The target was L-malyl-CoA/beta-methylmalyl-CoA lyase (citE1) from Haloarcula marismortui.

Target sequence: MTRLCRTFQTAPAAIPNDNSAKFLVSGLTSKGFQAPDWLVPDIEDGTAPSMKDEAVDNIIEHIPDHADDFAGDILPRVEWAYDDANARERGIEQVTRLAEAVGEELDGFVFPKVGRLDDVRDAAGVIADAERDAGLPEGTLEMAIILETAPGRSDLREICQYATDSRLSGLVFGPVDYTAELGGRTLDGERPRWDGLLEALSNETSAADIVAIGGPFDQLFHERAGVTYYNAEGYADQVAYEATIGIDGSWSLHPKQTEQANRIHMPTVEEMERDLHKIESFNEAKREGTGAVVVDGQMVDEATYKNFANTVKTVRAIDETHPAQTEAYYDDDLLARARDVELIFG

Starting nanobody, numbered sequentially: QVQLVESGGGMVQPGGSLRLSCAASGFTFSSYEMSWVRRAPGKGPEWVSTISSSGGSTSYADSVKGRFTISRDNAKNTLYLQMNSLKPEDTALYYCARGFTIYYRGTYRYGMDVWGQGTQVTVSS

A model of the two together, with the target as the first chain:
């Protein structure tokens, strides 16, 4: 089954506020379409340097209170950098503390600023050591990485191939740090376009059967005539583009972005109707012993059937995790067909 | 469905008073900061006032300080604007707006994402 990650929502694990865990708790308690598939309590760039220890403390305090009611997965982003021994040391301590205290409630970790394959192996080793020290079964905690360094980009294929037999389950694009490392810049309001990188990411992760996640959208608001308002259309455009090129999920900075990305990544009612009709028609013909099947003027064979089955598998994965979302999005009859149809070829 | 519905507008003479209400539905009202924004004829929008989610903190545009009071009743999901000592310059379409805050890259960012249809306030002799 494909790993579900329509949304990768980072939430600062500590902020300068009387309630420093405010956004962490908001992420853990979001409902409906604001509930992310992956919640990422952020110790790294989302938390000020002076508050890193408080961020870890907040995760340890609040995850147990909410994990049973949180339907998605929880993967803290720890400190790390392929070229900074101090960041690596802090990251090791953070993984160790979190696995010990709340490892049974976590699903894994996110490592930023990874380098070549050897650095990715080192990060996976940190998780493995923490599992042993915490008494967790090997492989309990998965790993996602942020592709945001030149060395990481250079080893993209090798890193994805490594995922086949490892805890690595997803790659996330980090455009801000990537641009900075390459010496890129914004000129006259034009931000770098990384379409080629996103296409390569989609290709190599698909070849390895792991998830690809796009980078954050930080043009958060428009300002017009002294009034600041949410840039809903800008985010929707980025998410739609990511979906069209086969990126599995989108980075979210807030439950409002999560709601948009979750909805955009839903198979549409039209796609569901079309693909269910083709599956149902093929299944009927197969039971009657017919070899080739033509549905609505299209030849359906095992390969094309699998494309239609992917729609159903996606809906089932969402439905298993977030039945309130599928029940709100699809009418009862359509959802029942998606739940019940036999997938002869998978 | 998220909705904001303003009411309480009307015609009033200079020096008069008016109280606007905004009924909120479809979201957890007590979790959001709320604002009033107005649009005078032929002009762009002007921020009037903002109130924190708990009601404990308020802010006002200089043009309305001392005359307008923003308040909220979280049990009734309702936002209010008490407008006293009204002037012809206060004539505008008054909008209720829902806001939210993002903490990103070391800073708080605030913006508005849902608007009502507005209620007309006209101050004239």
């Amino acid at each position: 089954m494909t790993r579900l990650c329509r949304t990768f929502q980072t939430a600062p694990a500590a902020i300068p506020n009387d309630n420093s865990a405010k956004f962490l708790v908001s992420g853990l308690t979001s409902k409906g379409f604001q509930a992310p598939d992956w919640l990422v309590p952020d110790i790294e760039d989302g938390t000020a340097p002076s508050m890193k220890d408080e961020a870890v403390d907040n995760i340890i305090e609040h995850i147990p209170d909410h994990a049973d009611d949180f339907a998605g997965d929880i993967l803290p982003r720890v400190e790390w950098a392929y070229d900074d021994a101090n960041a690596r040391e802090r990251g090791i301590e953070q993984v160790t503390r979190l696995a010990e205290a709340v490892g049974e409630e976590l699903d894994g970790f996110v490592f930023p600023k990874v380098g070549r394959l050897d650095d990715v192996r080192d990060a996976a080793g940190v998780i493995a050591d923490a599992e042993r020290d915490a008494g967790l079964p090997e492989g309990t905690l998965e790993m996602a990485i942020i592709l945001e360094t030149a060395p990481g980009r250079s080893d993209l294929r090798e890193i994805c191939q490594y995922a086949t037999d490892s805890r690595l389950s997803g790659l996330v694009f980090g455009p801000v740090d990537y641009t900075a490392e390459l010496g890129g810049r914004t000129l006259d309001g034009e931000r770098p376009r990384w379409d080629g990188l996103l296409e390569a990411l989609s290709n190599e992760t698909s070849a390895a059967d792991i998830v690809a996640i796009g980078g954050p959208f930080d043009q958060l608001f428009h300002e017009r005539a002294g009034v600041t308002y949410y840039n809903a259309e800008g985010y929707a455009d980025q998410v739609a583009y990511e979906a069209t090129i086969g990126i599995d999920g989108s980075w979210s900075l807030h439950p409002k972005q999560t709601e948009q990305a979750n909805r955009i990544h839903m198979p549409t009612v039209e796609e569901m109707e079309r693909d269910l009709h083709k599956i149902e028609s093929f299944n009927e013909a197969k039971r009657e012993g017919t070899g080739a099947v033509v549905v609505d003027g299209q030849m359906v064979d095992e390969a094309t059937y699998k494309n239609f089955a992917n729609t159903v598998k996606t809906v089932r994965a969402i439905d298993e995790t977030h039945p309130a979302q599928t029940e709100a999005y699809y009418d009862d009859d359509l959802l029942a067909r998606a739940r019940d149809v036999e997938l002869i070829f998978g | 469905q998220v909705q904001l519905v303003e009411s309480g507008g009307g015609m009033v003479q200079p020096g008069g008073s008016l109280r606007l209400s905004c009924a909120a539905s479809g979201f957890t009202f007590s979790s959001y900061e709320m604002s009033w924004v107005r649009r005078a004829p032929g002009k762009g929008p002007e921020w009037v006032s903002t109130i924190s989610s708990s009601g404990g903190s308020t802010s006002y545009a200089d043009s309305v300080k001392g005359r307008f009071t923003i308040s909220r009743d979280n049990a009734k999901n309702t936002l209010y604007l008490q407008m006293n000592s009204l002037k012809p310059e206060d004539t505008a379409l008054y909008y209720c707006a829902r806001g939210f805050t993002i903490y990103y890259r070391g800073t708080y960012r605030y913006g508005m994402d849902v608007w009502g249809q507005g209620t007309q306030v006209t101050v004239s002799s």

All structures and binding outcomes described here were computed, not measured.

## Candidate 1: position 108

Replacing Y with F at binder position 108, in CDR3, left predicted binding essentially unchanged. Y108 had rested on target I15 and hydrogen-bonded to the backbone of P16. Phenylalanine lost that bond but touched both residues, so the hydroxyl seemed dispensable. The starting design remained the baseline.

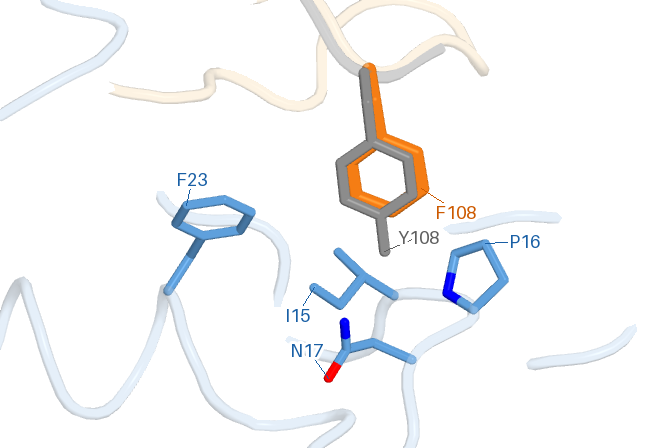
Y to F at position 108, with the old side chain gray, the new one orange, and target I15, P16, N17 and F23 blue. Dashes in these pictures mark polar contacts in a single prediction; the text goes by what most predictions agree on, which may be fewer bonds.

## Candidate 2: positions 100 and 108

With F to M at position 100 and Y to V at 108, both in CDR3, the candidate ranked about level and was set aside. Flexible, hydrophobic methionine kept the ring's contacts with target F221, Y230, H254 and K256, while the short valine made no lasting contact. Elsewhere, binder Y103 lost some packing and D113 its salt bridge to target K256. New contacts, including a salt bridge from binder E33 to target K22, may have compensated.

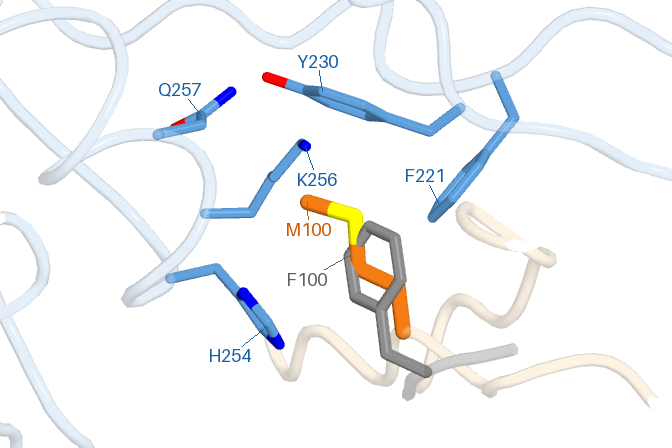
F to M at position 100, among target F221, Y230, H254 and K256.

## Candidate 3: positions 50 and 102

T to Y at position 50 in CDR2, together with I to V at 102 in CDR3, improved the modelled interface and gave a new baseline. Valine, one carbon smaller, still lay against target L220 and H254, and neither residue at 50 steadily touched the target. Binder Y32 gained a hydrogen bond to target Q34 and binder Y108 settled against target P16, while binder M112 left target V227. The benefit may therefore have been indirect.

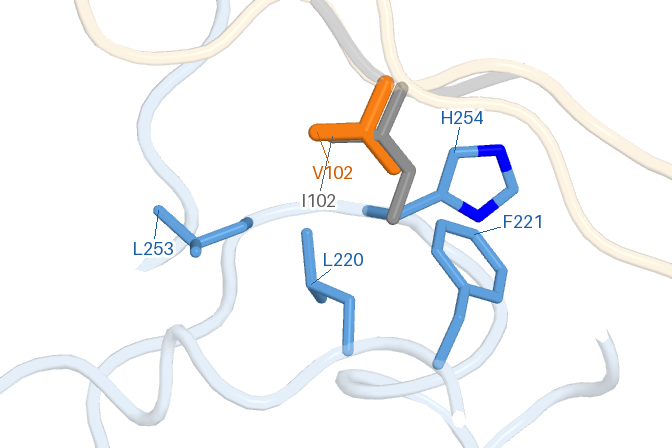
I to V at position 102, beside target L220, F221, L253 and H254.

## Candidate 4: positions 50 and 59

Y back to T at position 50, with S to Y at 59, ranked slightly lower, so the baseline stood. Neither CDR2 position engaged the target before or after. Binder Y32 lost its bond to target Q34 and binder M112 returned to target V227, suggesting that residue 50 influenced the interface from a distance.

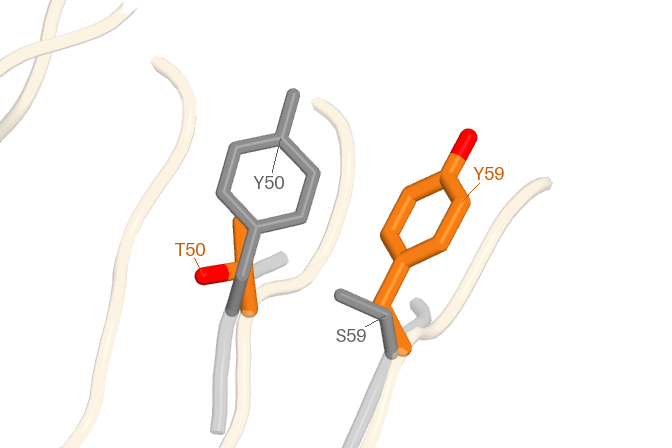
Y to T at position 50 and S to Y at 59, with no target residue near enough to draw.

## Candidate 5: positions 53 and 101

S to E at position 53 in CDR2 and T to Y at 101 in CDR3 made a poorer predicted binder, which was dropped. Glutamate formed a salt bridge with target K22 where serine had had no partner. Tyrosine, like threonine, only grazed target F23 and H254. Its bulk may have suited the loop badly, but the contacts did not explain the decline.

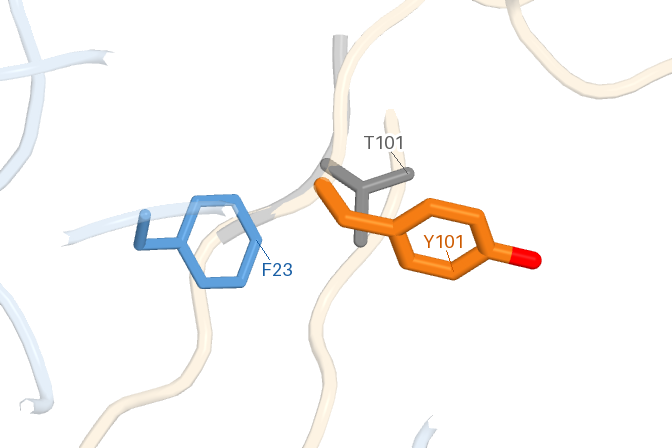
T to Y at position 101, near target F23.

## Candidate 6: positions 50 and 111

After Y to T at position 50 and G to A at 111, the modelled interface deteriorated sharply, and neither replacement was kept. In CDR3, G111 had just brushed target F221 and T228, whereas alanine pressed against F221. Binder V102 lost target L220, and binder Y32 again lost target Q34. Since candidate 4 had carried T50 at little cost, alanine was the likelier cause. The loop may have needed glycine's small size or backbone freedom.

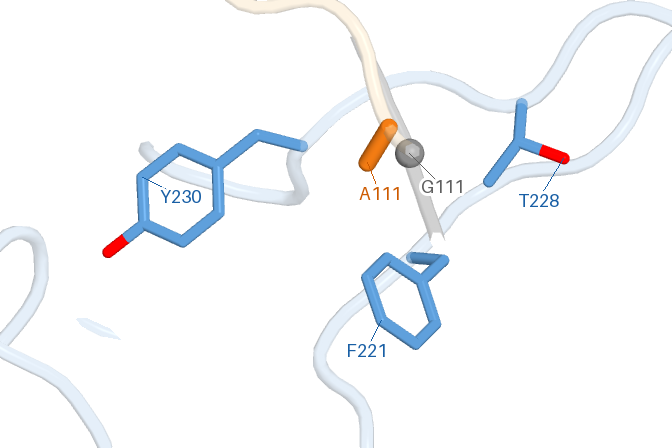
G to A at position 111, with target F221, T228 and Y230.

## Candidate 7: positions 31, 53 and 112

Three replacements, S to Q at position 31, S to E at 53 and M to L at 112, left predicted binding about the same and the baseline in place. Q31, in CDR1, found no stable partner. In CDR3, L112 preserved the hydrogen bonds to target T228 and Y230, which ran from backbone to backbone. E53 again paired with target K22, and its apparent harmlessness here pointed to Y101 as the trouble in candidate 5.

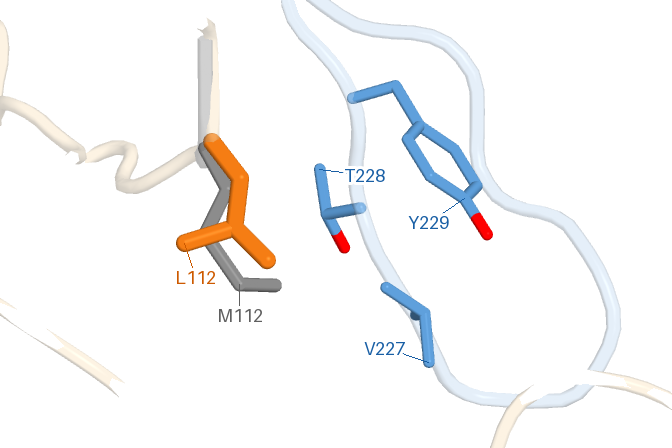
M to L at position 112, alongside target V227, T228 and Y229.

## Candidate 8: position 59

On its own, S to Y at position 59 ranked level with the baseline and was not retained. Neither side chain held a target contact. By inference, the slight loss in candidate 4 had come from removing Y50.

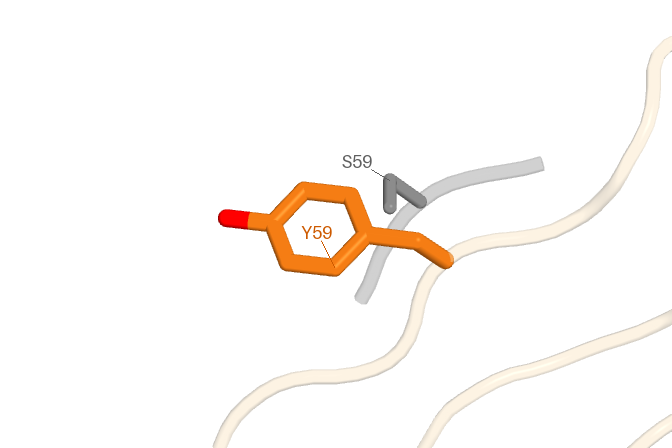
S to Y at position 59, with no target residue within drawing range.

## Candidate 9: positions 31 and 32

S to R at position 31 and Y to W at 32 produced a better predicted binder, which became the baseline. Where serine had been idle, the long arginine, rich in donors, hydrogen-bonded to target S26, T29 and S30, including the backbone of S26. Tryptophan gave up tyrosine's bond to target Q34 and laid its broader ring against H254 and K256. Either CDR1 replacement, or both, could have supplied the gain.

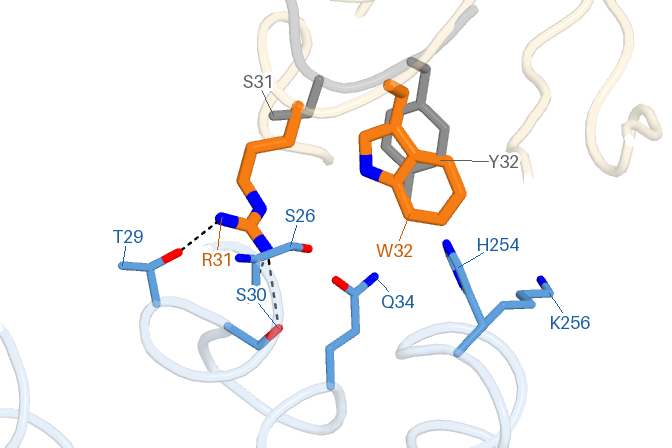
S to R at position 31 and Y to W at 32, with target S26, T29, S30, Q34, H254 and K256.

## Candidate 10: positions 31, 32 and 53

When R to S at position 31 and W to Y at 32 were combined with S to E at 53, predicted binding was reduced, and the baseline held. Arginine's hydrogen bonds and tryptophan's packing disappeared, as did a backbone hydrogen bond from binder Y110 to target T228. The restored bond to target Q34 and the salt bridge to target K22 apparently could not make up the difference.

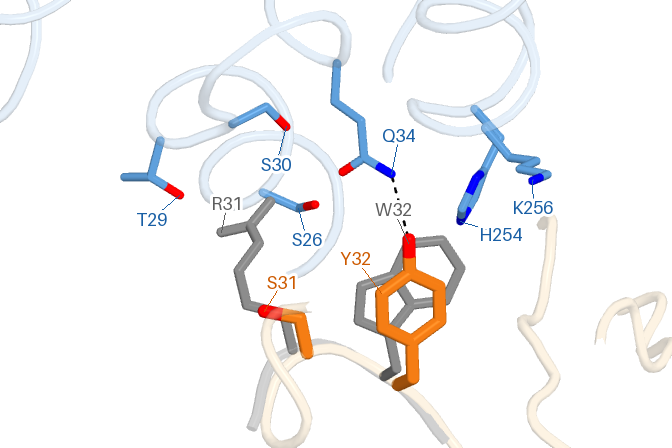
R to S at position 31 and W to Y at 32, facing target S26, T29, S30, Q34, H254 and K256.

## Candidate 11: positions 31, 32 and 53 again

R to Q at position 31, W to Y at 32 and S to E at 53 also ranked lower and were discarded. Y32 and E53 behaved as in candidate 10. Glutamine can donate hydrogen bonds, but it is shorter than arginine and merely skimmed target T29, so polarity alone seemed insufficient.

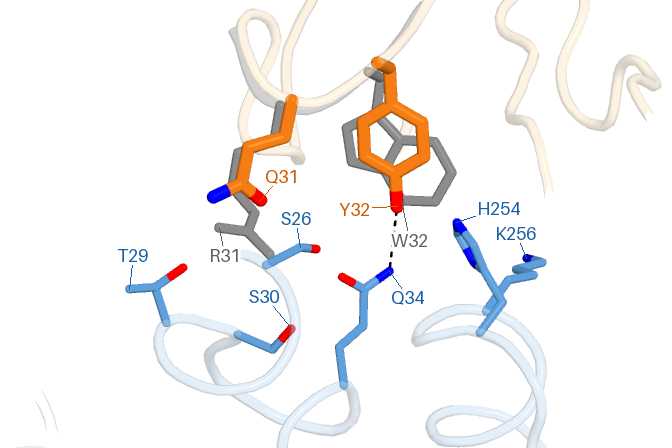
R to Q at position 31 and W to Y at 32, near target S26, T29, S30, Q34, H254 and K256.

## Candidate 12: position 45

A single framework replacement, P to R at position 45, improved predicted binding and was carried into the baseline. Proline had sat against target V227, whereas arginine made only glancing contact with A225, V227 and Y229. The gain belonged to this replacement, although the contacts did not account for it.

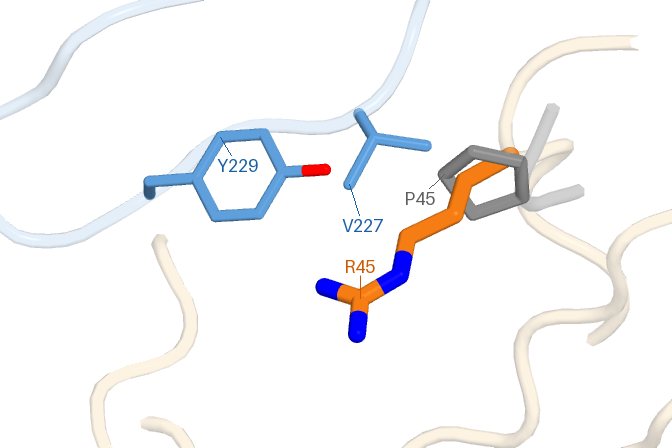
P to R at position 45, beside target V227 and Y229.

## Candidate 13: position 108

Y to M at position 108 made no appreciable difference to the ranking, so tyrosine stayed. Methionine kept target I15 and exchanged P16 for F23, while binder R105 gained a salt bridge to target D177. Once more, the hydrogen bond to target P16 appeared optional.

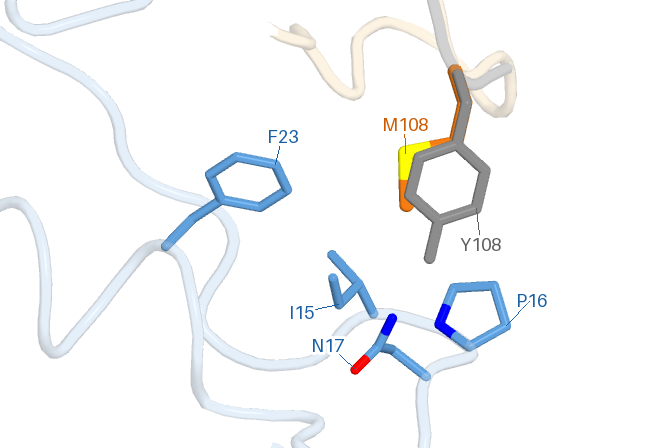
Y to M at position 108, with target I15, P16, N17 and F23.

## Candidate 14: positions 31, 32 and 45

R to Y at position 31, W to Y at 32 and R to P at 45 gave a far poorer predicted binder, and the baseline was kept. Binder Y31 lay against target K31 and bonded to its backbone, in place of arginine's network. Y32 traded the packing on target H254 and K256 for the bond to Q34. Proline touched target A225 and V227, while binder W115 lost target Y229. The large drop probably reflected undoing the gains of candidates 9 and 12 together.

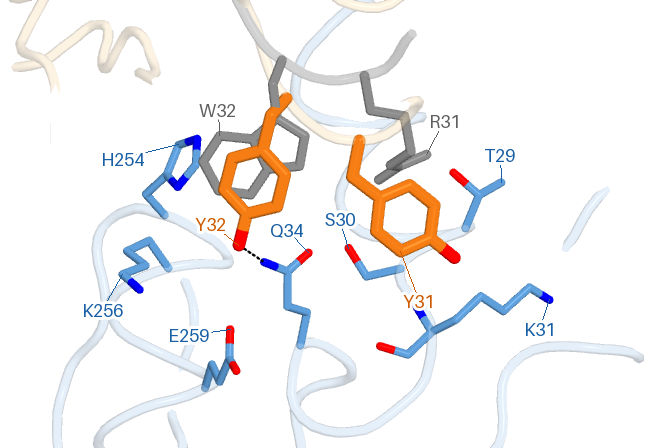
R to Y at position 31 and W to Y at 32, among target T29, S30, K31, Q34, H254 and K256.

## The final design

Candidate 12 was the best overall and ranked far higher than the start. It carried R31, W32, R45, Y50 and V102, and its interface was predicted with confidence.

Final sequence: QVQLVESGGGMVQPGGSLRLSCAASGFTFSRWEMSWVRRAPGKGREWVSYISSSGGSTSYADSVKGRFTISRDNAKNTLYLQMNSLKPEDTALYYCARGFTVYYRGTYRYGMDVWGQGTQVTVSS

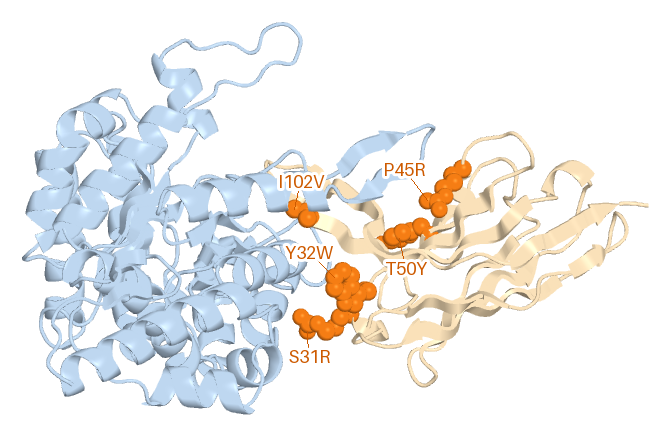
The final complex, with the target pale blue, the binder pale orange and side chains that differ from the start as orange spheres.

## What this target wants from a binder

The predictions favored a largely aromatic and hydrophobic CDR3. Binder F100 and V102 covered the target surface around L220, F221, Y230 and H254, while Y103 and Y108 covered the patch around target I15 and P16. The backbone of binder residue 112 paired with target T228 and Y230, the acidic D113 met target K256, and framework W115 lay on target V227 and Y229. Binder position 108 tolerated other hydrophobic side chains, as did 100 and 112 within combined replacements.

In CDR1, the predictions favored a long hydrogen-bond donor, R31, for the target's S26, T29 and S30, together with a broad ring, W32, for its H254 and K256. They also preferred R45 and, less certainly, Y50, although neither made firm contact. They disfavored giving up the R31 and W32 pair and, by inference, enlarging G111 or placing tyrosine at 101. No candidate with an added salt bridge to target K22 ranked above its baseline, so an extra contact was not in itself a sign of better predicted binding.